Client: My target is an AMP-binding enzyme C-terminal domain-containing protein from Micrococcales, possibly just one domain of it.

Target sequence: MRVVNIYPAQVEQQIAALEAAAAVAVIGVEDARWGEVPRAVILVREGHELPQDQVLRHLDCKLARDKVPKSVVFVQSVPRTASGKIRKPDLRRQSA

Starting minibinder: MKLSEDRIFDLEFLKDIIEGVKKGKDLTIGQEELIINLYLLIRGLRDHKVDKELADKFDKIYKELIKVPVSEVVKVAKKIHKELMKLEKKYVN

Computed backbone of the complex, before any changes:
Amino acid sequence: MRVVNIYPAQVEQQIAALEAAAAVAVIGVEDARWGEVPRAVILVREGHELPQDQVLRHLDCKLARDKVPKSVVFVQSVPRTASGKIRKPDLRRQSA
Amino acid sequence: MKLSEDRIFDLEFLKDIIEGVKKGKDLTIGQEELIINLYLLIRGLRDHKVDKELADKFDKIYKELIKVPVSEVVKVAKKIHKELMKLEKKYVN
Repeated sequence: MRVVNIYPAQVEQQIAALEAAAAVAVIGVEDARWGEVPRAVILVREGHELPQDQVLRHLDCKLARDKVPKSVVFVQSVPRTASGKIRKPDLRRQSA
Repeated sequence: MKLSEDRIFDLEFLKDIIEGVKKGKDLTIGQEELIINLYLLIRGLRDHKVDKELADKFDKIYKELIKVPVSEVVKVAKKIHKELMKLEKKYVN
């Protein structure tokens, strides 16, 4: 069985290129069989729509298939530090 | 001919997602997981020319999956499972 690898910066960079993506964070989510699998958490820009299929088609031509996240979820808000950085540990609890 | 490690992984990962969906756990996340991982399986089958007929059948289900409300996800997951078992019988076992 192959090990699932997580490439947060590369995936975040490609998703952030989408106009409809206001914020993106790639987190690891625990999986009983596969260990840790990547999930992209996307805040959709107000007034925009971003279907999951559109995200997949965008990534399909930009990333090797083994770098594509195993799930994409869309959120209404993202937790941030005082400096504006996304708080990934809080996001894992929020999206769990 | 046997499936590559990548296609076997795609198949096994989808089977795990389908099991979770059948149990009724968070169907919104389950639908999103099915969409991505069915897409990746179809791409893998097509890119490596493994089985055009099965890839086309999976693609039909994919087009349904992206349009159905979450209340219909279990029904669609069962369709995916049926086709996965055909793929497994033909190329894995």

What does the site look like?

Consultant: It combines the target's hydrophobic Trp34, Leu56 and Val68 with polar Gln52, acidic Asp53 and Asp60, and several basic residues. The binder's first two helices make most of the contacts. All structures and binding effects here are computed estimates, untested by experiment. Each trial mutates the best design so far, called the parent.

Client: Say whether I29V with I36W raises binding.

Consultant: It does in the prediction, and this becomes the parent. Binder Trp36 keeps the isoleucine's packing around target Leu56, adds Val55, and hydrogen-bonds to the Pro69 backbone. Binder position 29 gives up only marginal contacts. The added packing may help, but neither mutation is tested alone.

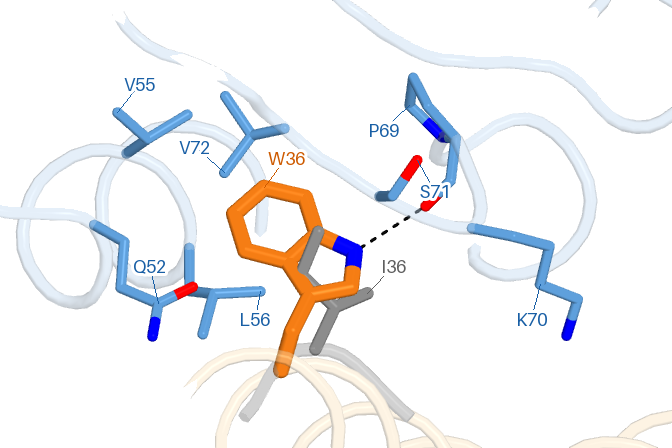
I36W, with the old side chain gray, the new one orange, and target residues including Val55, Leu56 and Pro69 blue. Throughout, dashed lines are the polar contacts of just the one model drawn; only those that persist from model to model count as bonds in the text.

Client: Does W36V make a better or a worse binder?

Consultant: A better one, as modelled, and it is carried forward. Binder Val36 keeps only target Leu56, Lys70 and Ser71, but binder Glu33 regains a salt bridge to target Arg39, and binder Ile35 again meets target Gln52. A smaller residue may let its neighbours settle closer.

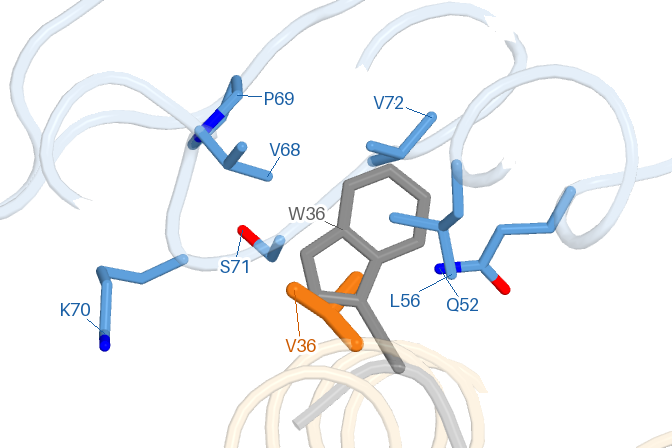
W36V beside target Leu56, Lys70 and Ser71.

Client: Determine whether L40Y retains, exceeds or falls short of the parent's binding.

Consultant: It is predicted to fall far short. Like the leucine, binder Tyr40 lies against target Arg65 and Val68, but binder Asn37 and Tyr62 lose their hydrogen bonds to target Lys70 and Asp53. The larger ring may shift the binder.

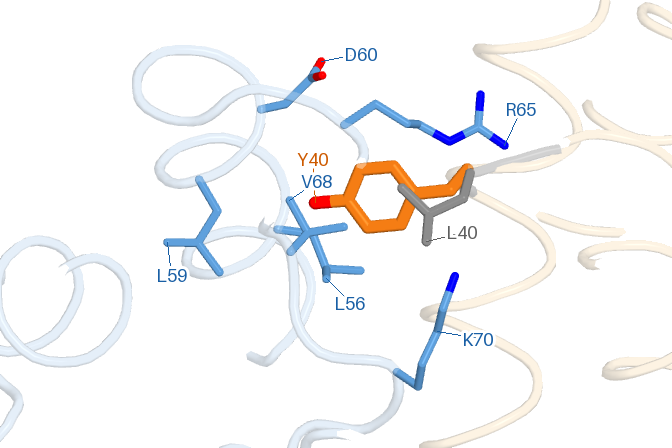
L40Y beside target Arg65 and Val68.

Client: How do E5Q and E32D change affinity?

Consultant: They are expected to leave it about unchanged, so the parent stays. Binder position 5 hardly reaches the target either way. Binder Asp32 loses packing against target Gln52 but keeps the backbone hydrogen bond to it.

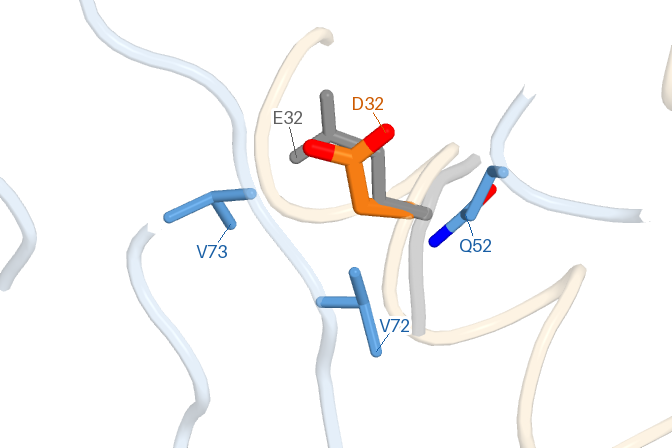
E32D beside target Gln52, Val72 and Val73.

Client: Say whether E32S with V36T raises binding.

Consultant: It does, by prediction, and both are kept. Binder Ser32 trades the glutamate's packing for new hydrogen bonds to target Gln52 and the Val72 backbone. Binder Thr36 also bonds to Gln52 while keeping valine-like contact with target Leu56 and Lys70. Small hydroxyl side chains seem to suit this partly polar patch, though the credit cannot be divided.

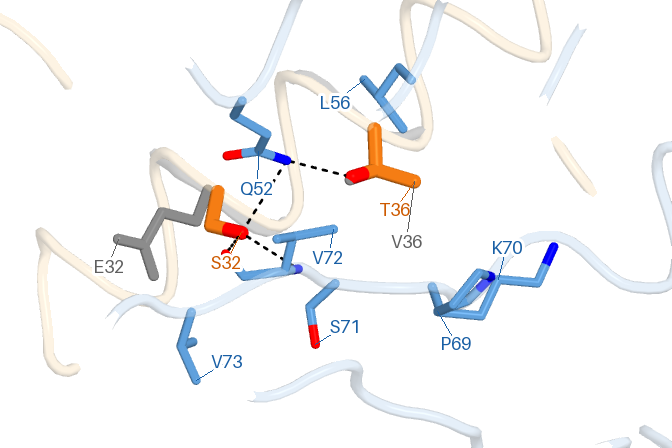
E32S and V36T beside target Gln52, Leu56, Lys70 and Val72.

Client: Is the binder better or worse with F13Y and M85A?

Consultant: Neither; predicted binding is comparable, and the parent stays. Binder Tyr13 keeps the ring's contacts with target Trp34 and Lys70 but loses Val37. Binder position 85 has no lasting target contact in either form.

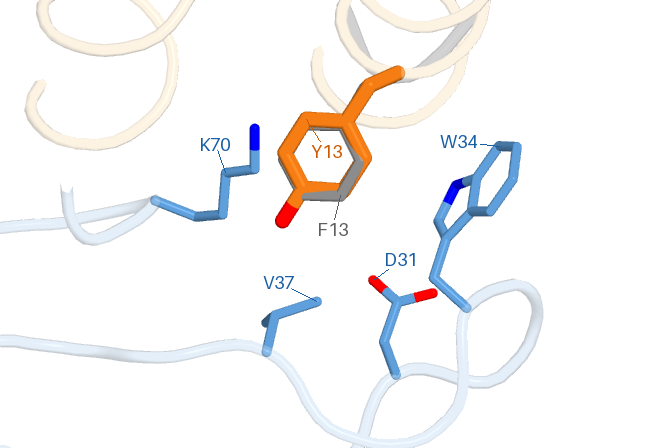
F13Y beside target Trp34, Val37 and Lys70.

Client: Does R43K retain, exceed or fall short of the parent's binding?

Consultant: It retains it in the model, without replacing the parent. Binder Lys43 forms a salt bridge with target Asp60 as the arginine does, suggesting that either positive side chain serves.

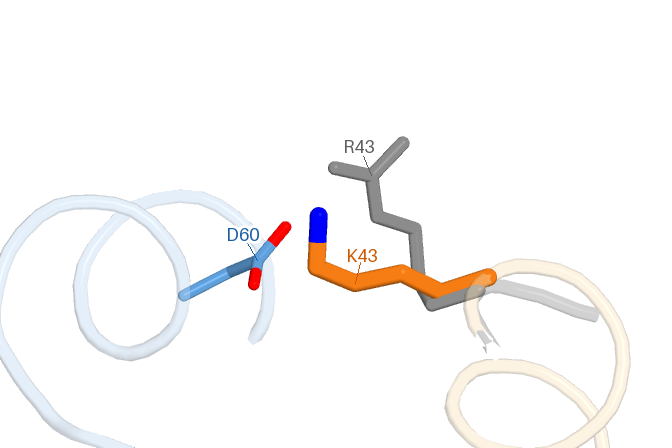
R43K beside target Asp60.

Client: How do L41Y and I66K change affinity?

Consultant: They sharply lower predicted affinity. In the parent, binder Leu41 grazes target Arg65, and binder Ile66 rests on target Asp53. The variant cannot be placed reliably on the target, so its contacts offer no explanation.

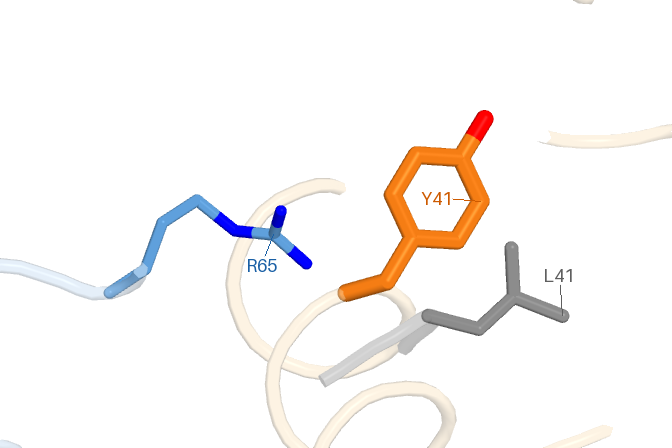
L41Y near target Arg65, with the variant laid onto the parent's pose.

Client: Say whether F13Y alone raises binding.

Consultant: It doesn't; computed binding is flat, and the parent stays. Binder Tyr13 again keeps target Trp34 and Lys70 while losing Val37, so the hydroxyl appears to bring no net benefit.

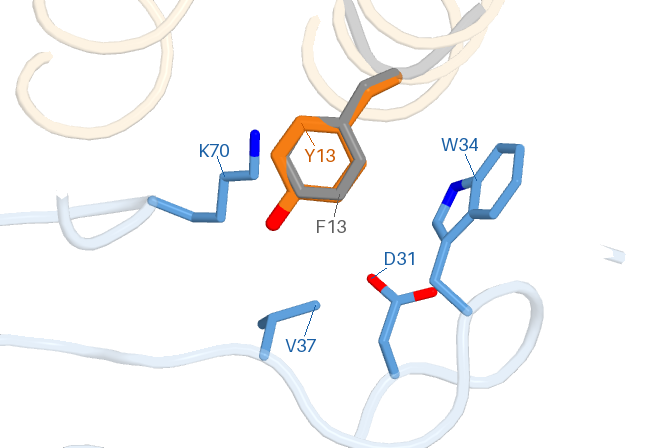
F13Y among target Asp31, Trp34, Val37 and Lys70.

Client: Do V29E and I35S make a better or a worse binder?

Consultant: A far worse one, as predicted. Binder Glu29 turns a glancing contact with target Arg39 into a salt bridge, and binder Ser35 replaces packing on target Gln52 with a hydrogen bond. However, binder Ser32 loses its backbone bond to Gln52. The new polar pairs may not repay the lost contacts and the cost of shedding water.

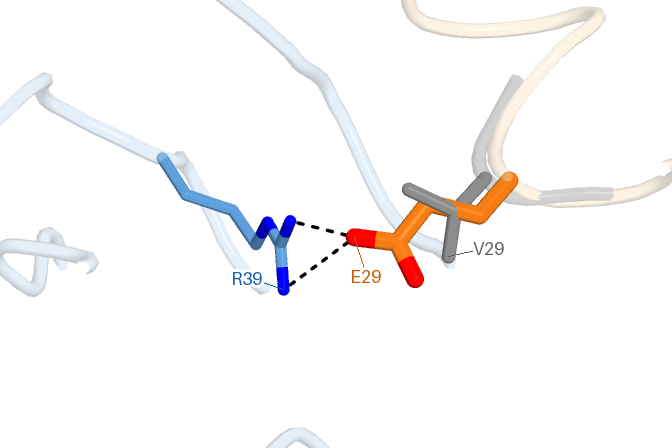
V29E beside target Arg39.

Client: Determine whether S32T with Y39W retains, exceeds or falls short of the parent's binding.

Consultant: It is expected to retain it, and the parent stays. Binder Thr32 adds packing but loses a hydrogen bond to target Gln52. Binder Trp39 reaches target Val68 but gives up the tyrosine's bond to Asp60. These trades may cancel.

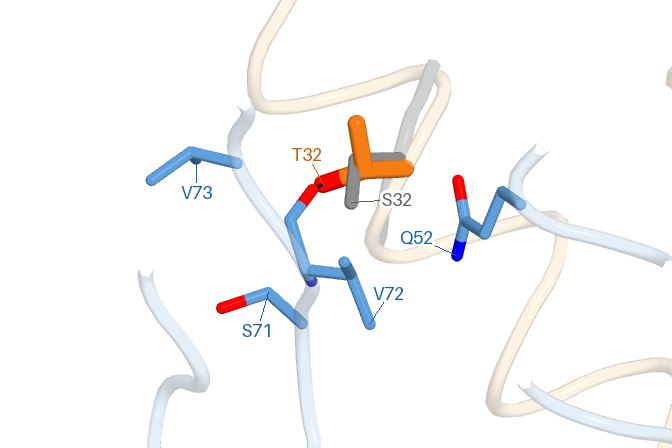
S32T beside target Gln52 and Val72.

Client: How do F9V and Y62H change affinity?

Consultant: Modelled affinity drops greatly. Binder Phe9 nestles among target Arg2, Val4, Trp34 and Lys70, whereas valine only brushes Trp34. Binder His62 loses the tyrosine's packing and hydrogen bond with target Asp53. Either loss could be responsible.

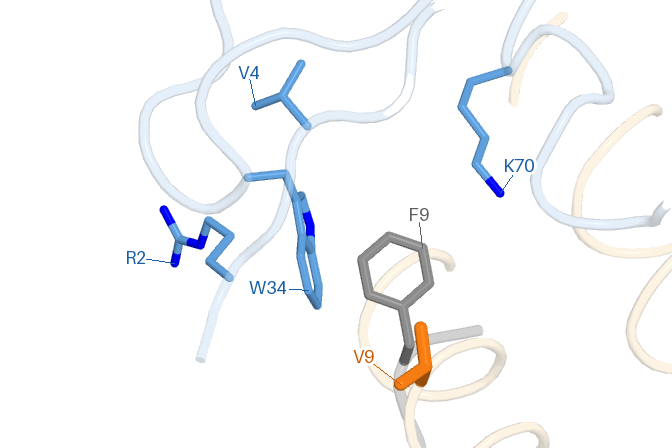
F9V among target Arg2, Val4, Trp34 and Lys70.

Client: Say whether D16N with I35T raises binding.

Consultant: It does in the prediction, making this the parent. Binder Asp16 has a salt bridge to target Arg33 and a hydrogen bond to Trp34; asparagine instead lies against Arg33 and bonds to target Asp31. A neutral amide may sit more comfortably near that acid. Binder Thr35 keeps the packing on target Gln52 and could also contribute.

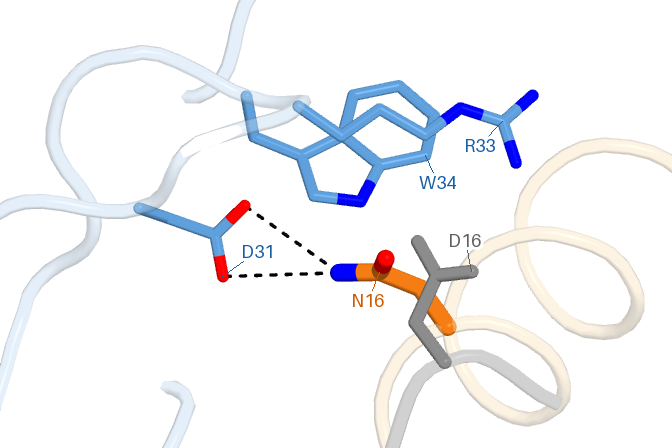
D16N beside target Asp31, Arg33 and Trp34.

Client: Is the binder better or worse with L40Y and R43G?

Consultant: Worse, as computed. Binder Tyr40 adds contact with target Leu56, but binder Gly43 loses the salt bridge to target Asp60, and binder Asn16 loses its contacts. Glycine may also destabilize the helix.

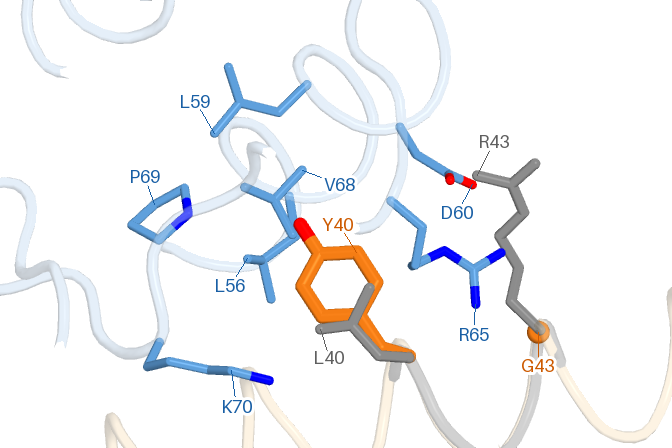
L40Y and R43G beside target Leu56, Asp60 and Arg65.

Client: Does F9D with L40W retain, exceed or fall short of the parent's binding?

Consultant: It falls short in the model. Binder Asp9 gains a salt bridge to target Arg2 but loses the ring's packing on Val4 and Lys70. Binder Trp40 adds contacts with target Leu56, Leu59, Asp60 and Pro69, while binder Asn16 disengages. Extra contact in one place apparently fails to offset losses elsewhere.

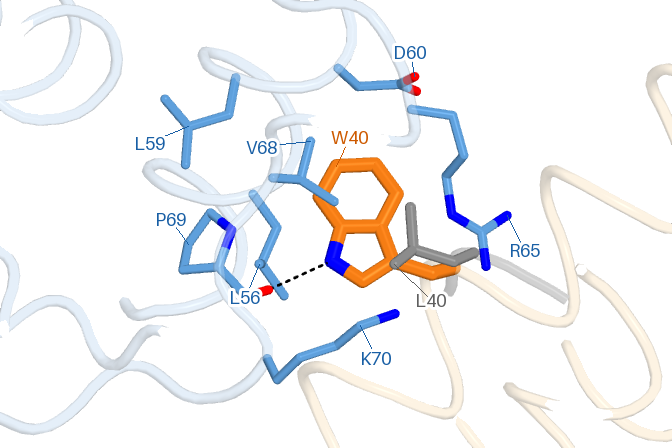
L40W among target Leu56, Leu59, Arg65 and Pro69.

Client: How do V29D and Y39R change affinity?

Consultant: They are predicted to lower it. Binder Asp29 replaces packing on target Arg39 with a salt bridge. Binder Arg39 pairs with target Asp53 and Asp60, replacing the tyrosine's packing and hydrogen bond at Asp60. Binder Phe9 and Asn16 also lose some contact. Again, added salt bridges may be worth less than what they displace.

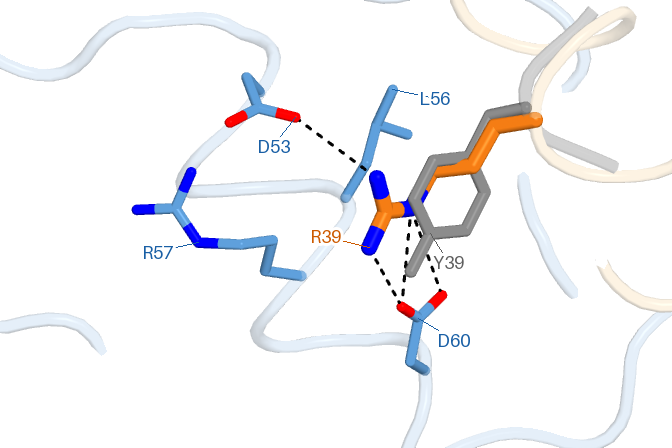
Y39R beside target Asp53, Leu56, Arg57 and Asp60.

Client: Say whether F9Y raises binding.

Consultant: It doesn't; it lowers predicted binding. Binder Tyr9 keeps target Arg2, Trp34 and Lys70 but loses Val4, and binder Asn16 loses its bond to target Asp31. The hydroxyl may fit poorly against this largely nonpolar contact surface.

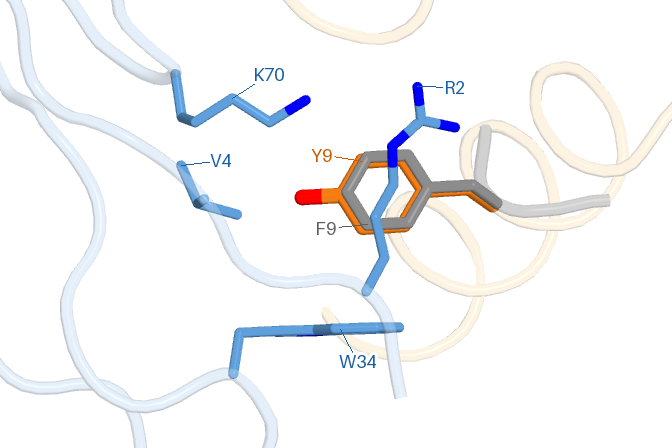
F9Y among target Arg2, Val4, Trp34 and Lys70.

Client: Which design is best overall?

Consultant: The one carrying D16N, I29V, E32S, I35T and I36T relative to the start. It is predicted to bind far better, with a confidently modelled interface.

Final sequence: MKLSEDRIFDLEFLKNIIEGVKKGKDLTVGQSELTTNLYLLIRGLRDHKVDKELADKFDKIYKELIKVPVSEVVKVAKKIHKELMKLEKKYVN

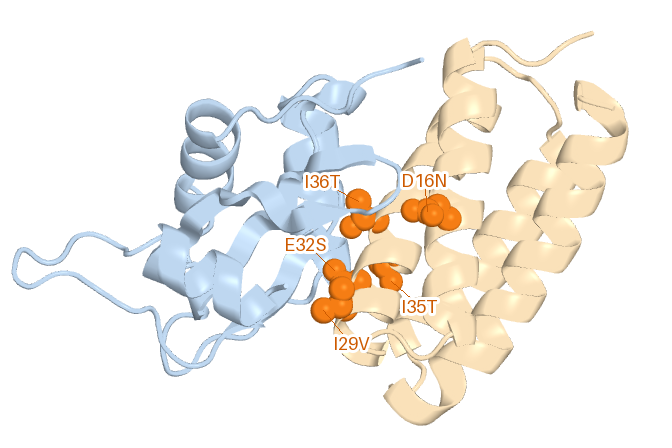
The final complex, with the target pale blue, the binder pale orange, and side chains that differ from the start as orange spheres.

Client: What does this target want from a binder?

Consultant: On the binder's first helix, the predictions favor phenylalanine at 9 and phenylalanine or tyrosine at 13, both against target Trp34, plus a neutral amide at 16 near target Asp31.

On the second helix, they favor small hydroxyl residues at 32, 35 and 36 around target Gln52, although these and the amide arrive in paired mutations. They also favor an aromatic at 39, leucine at 40, and a positive charge at 43 facing target Asp60. On the third, they support keeping binder Tyr62 and Ile66 against target Asp53.

They disfavor tyrosine at binder positions 9 and 40. On the weaker evidence of paired mutations, they also disfavor small residues at 9, acids at 29, tryptophan at 40, and trading established packing for extra salt bridges.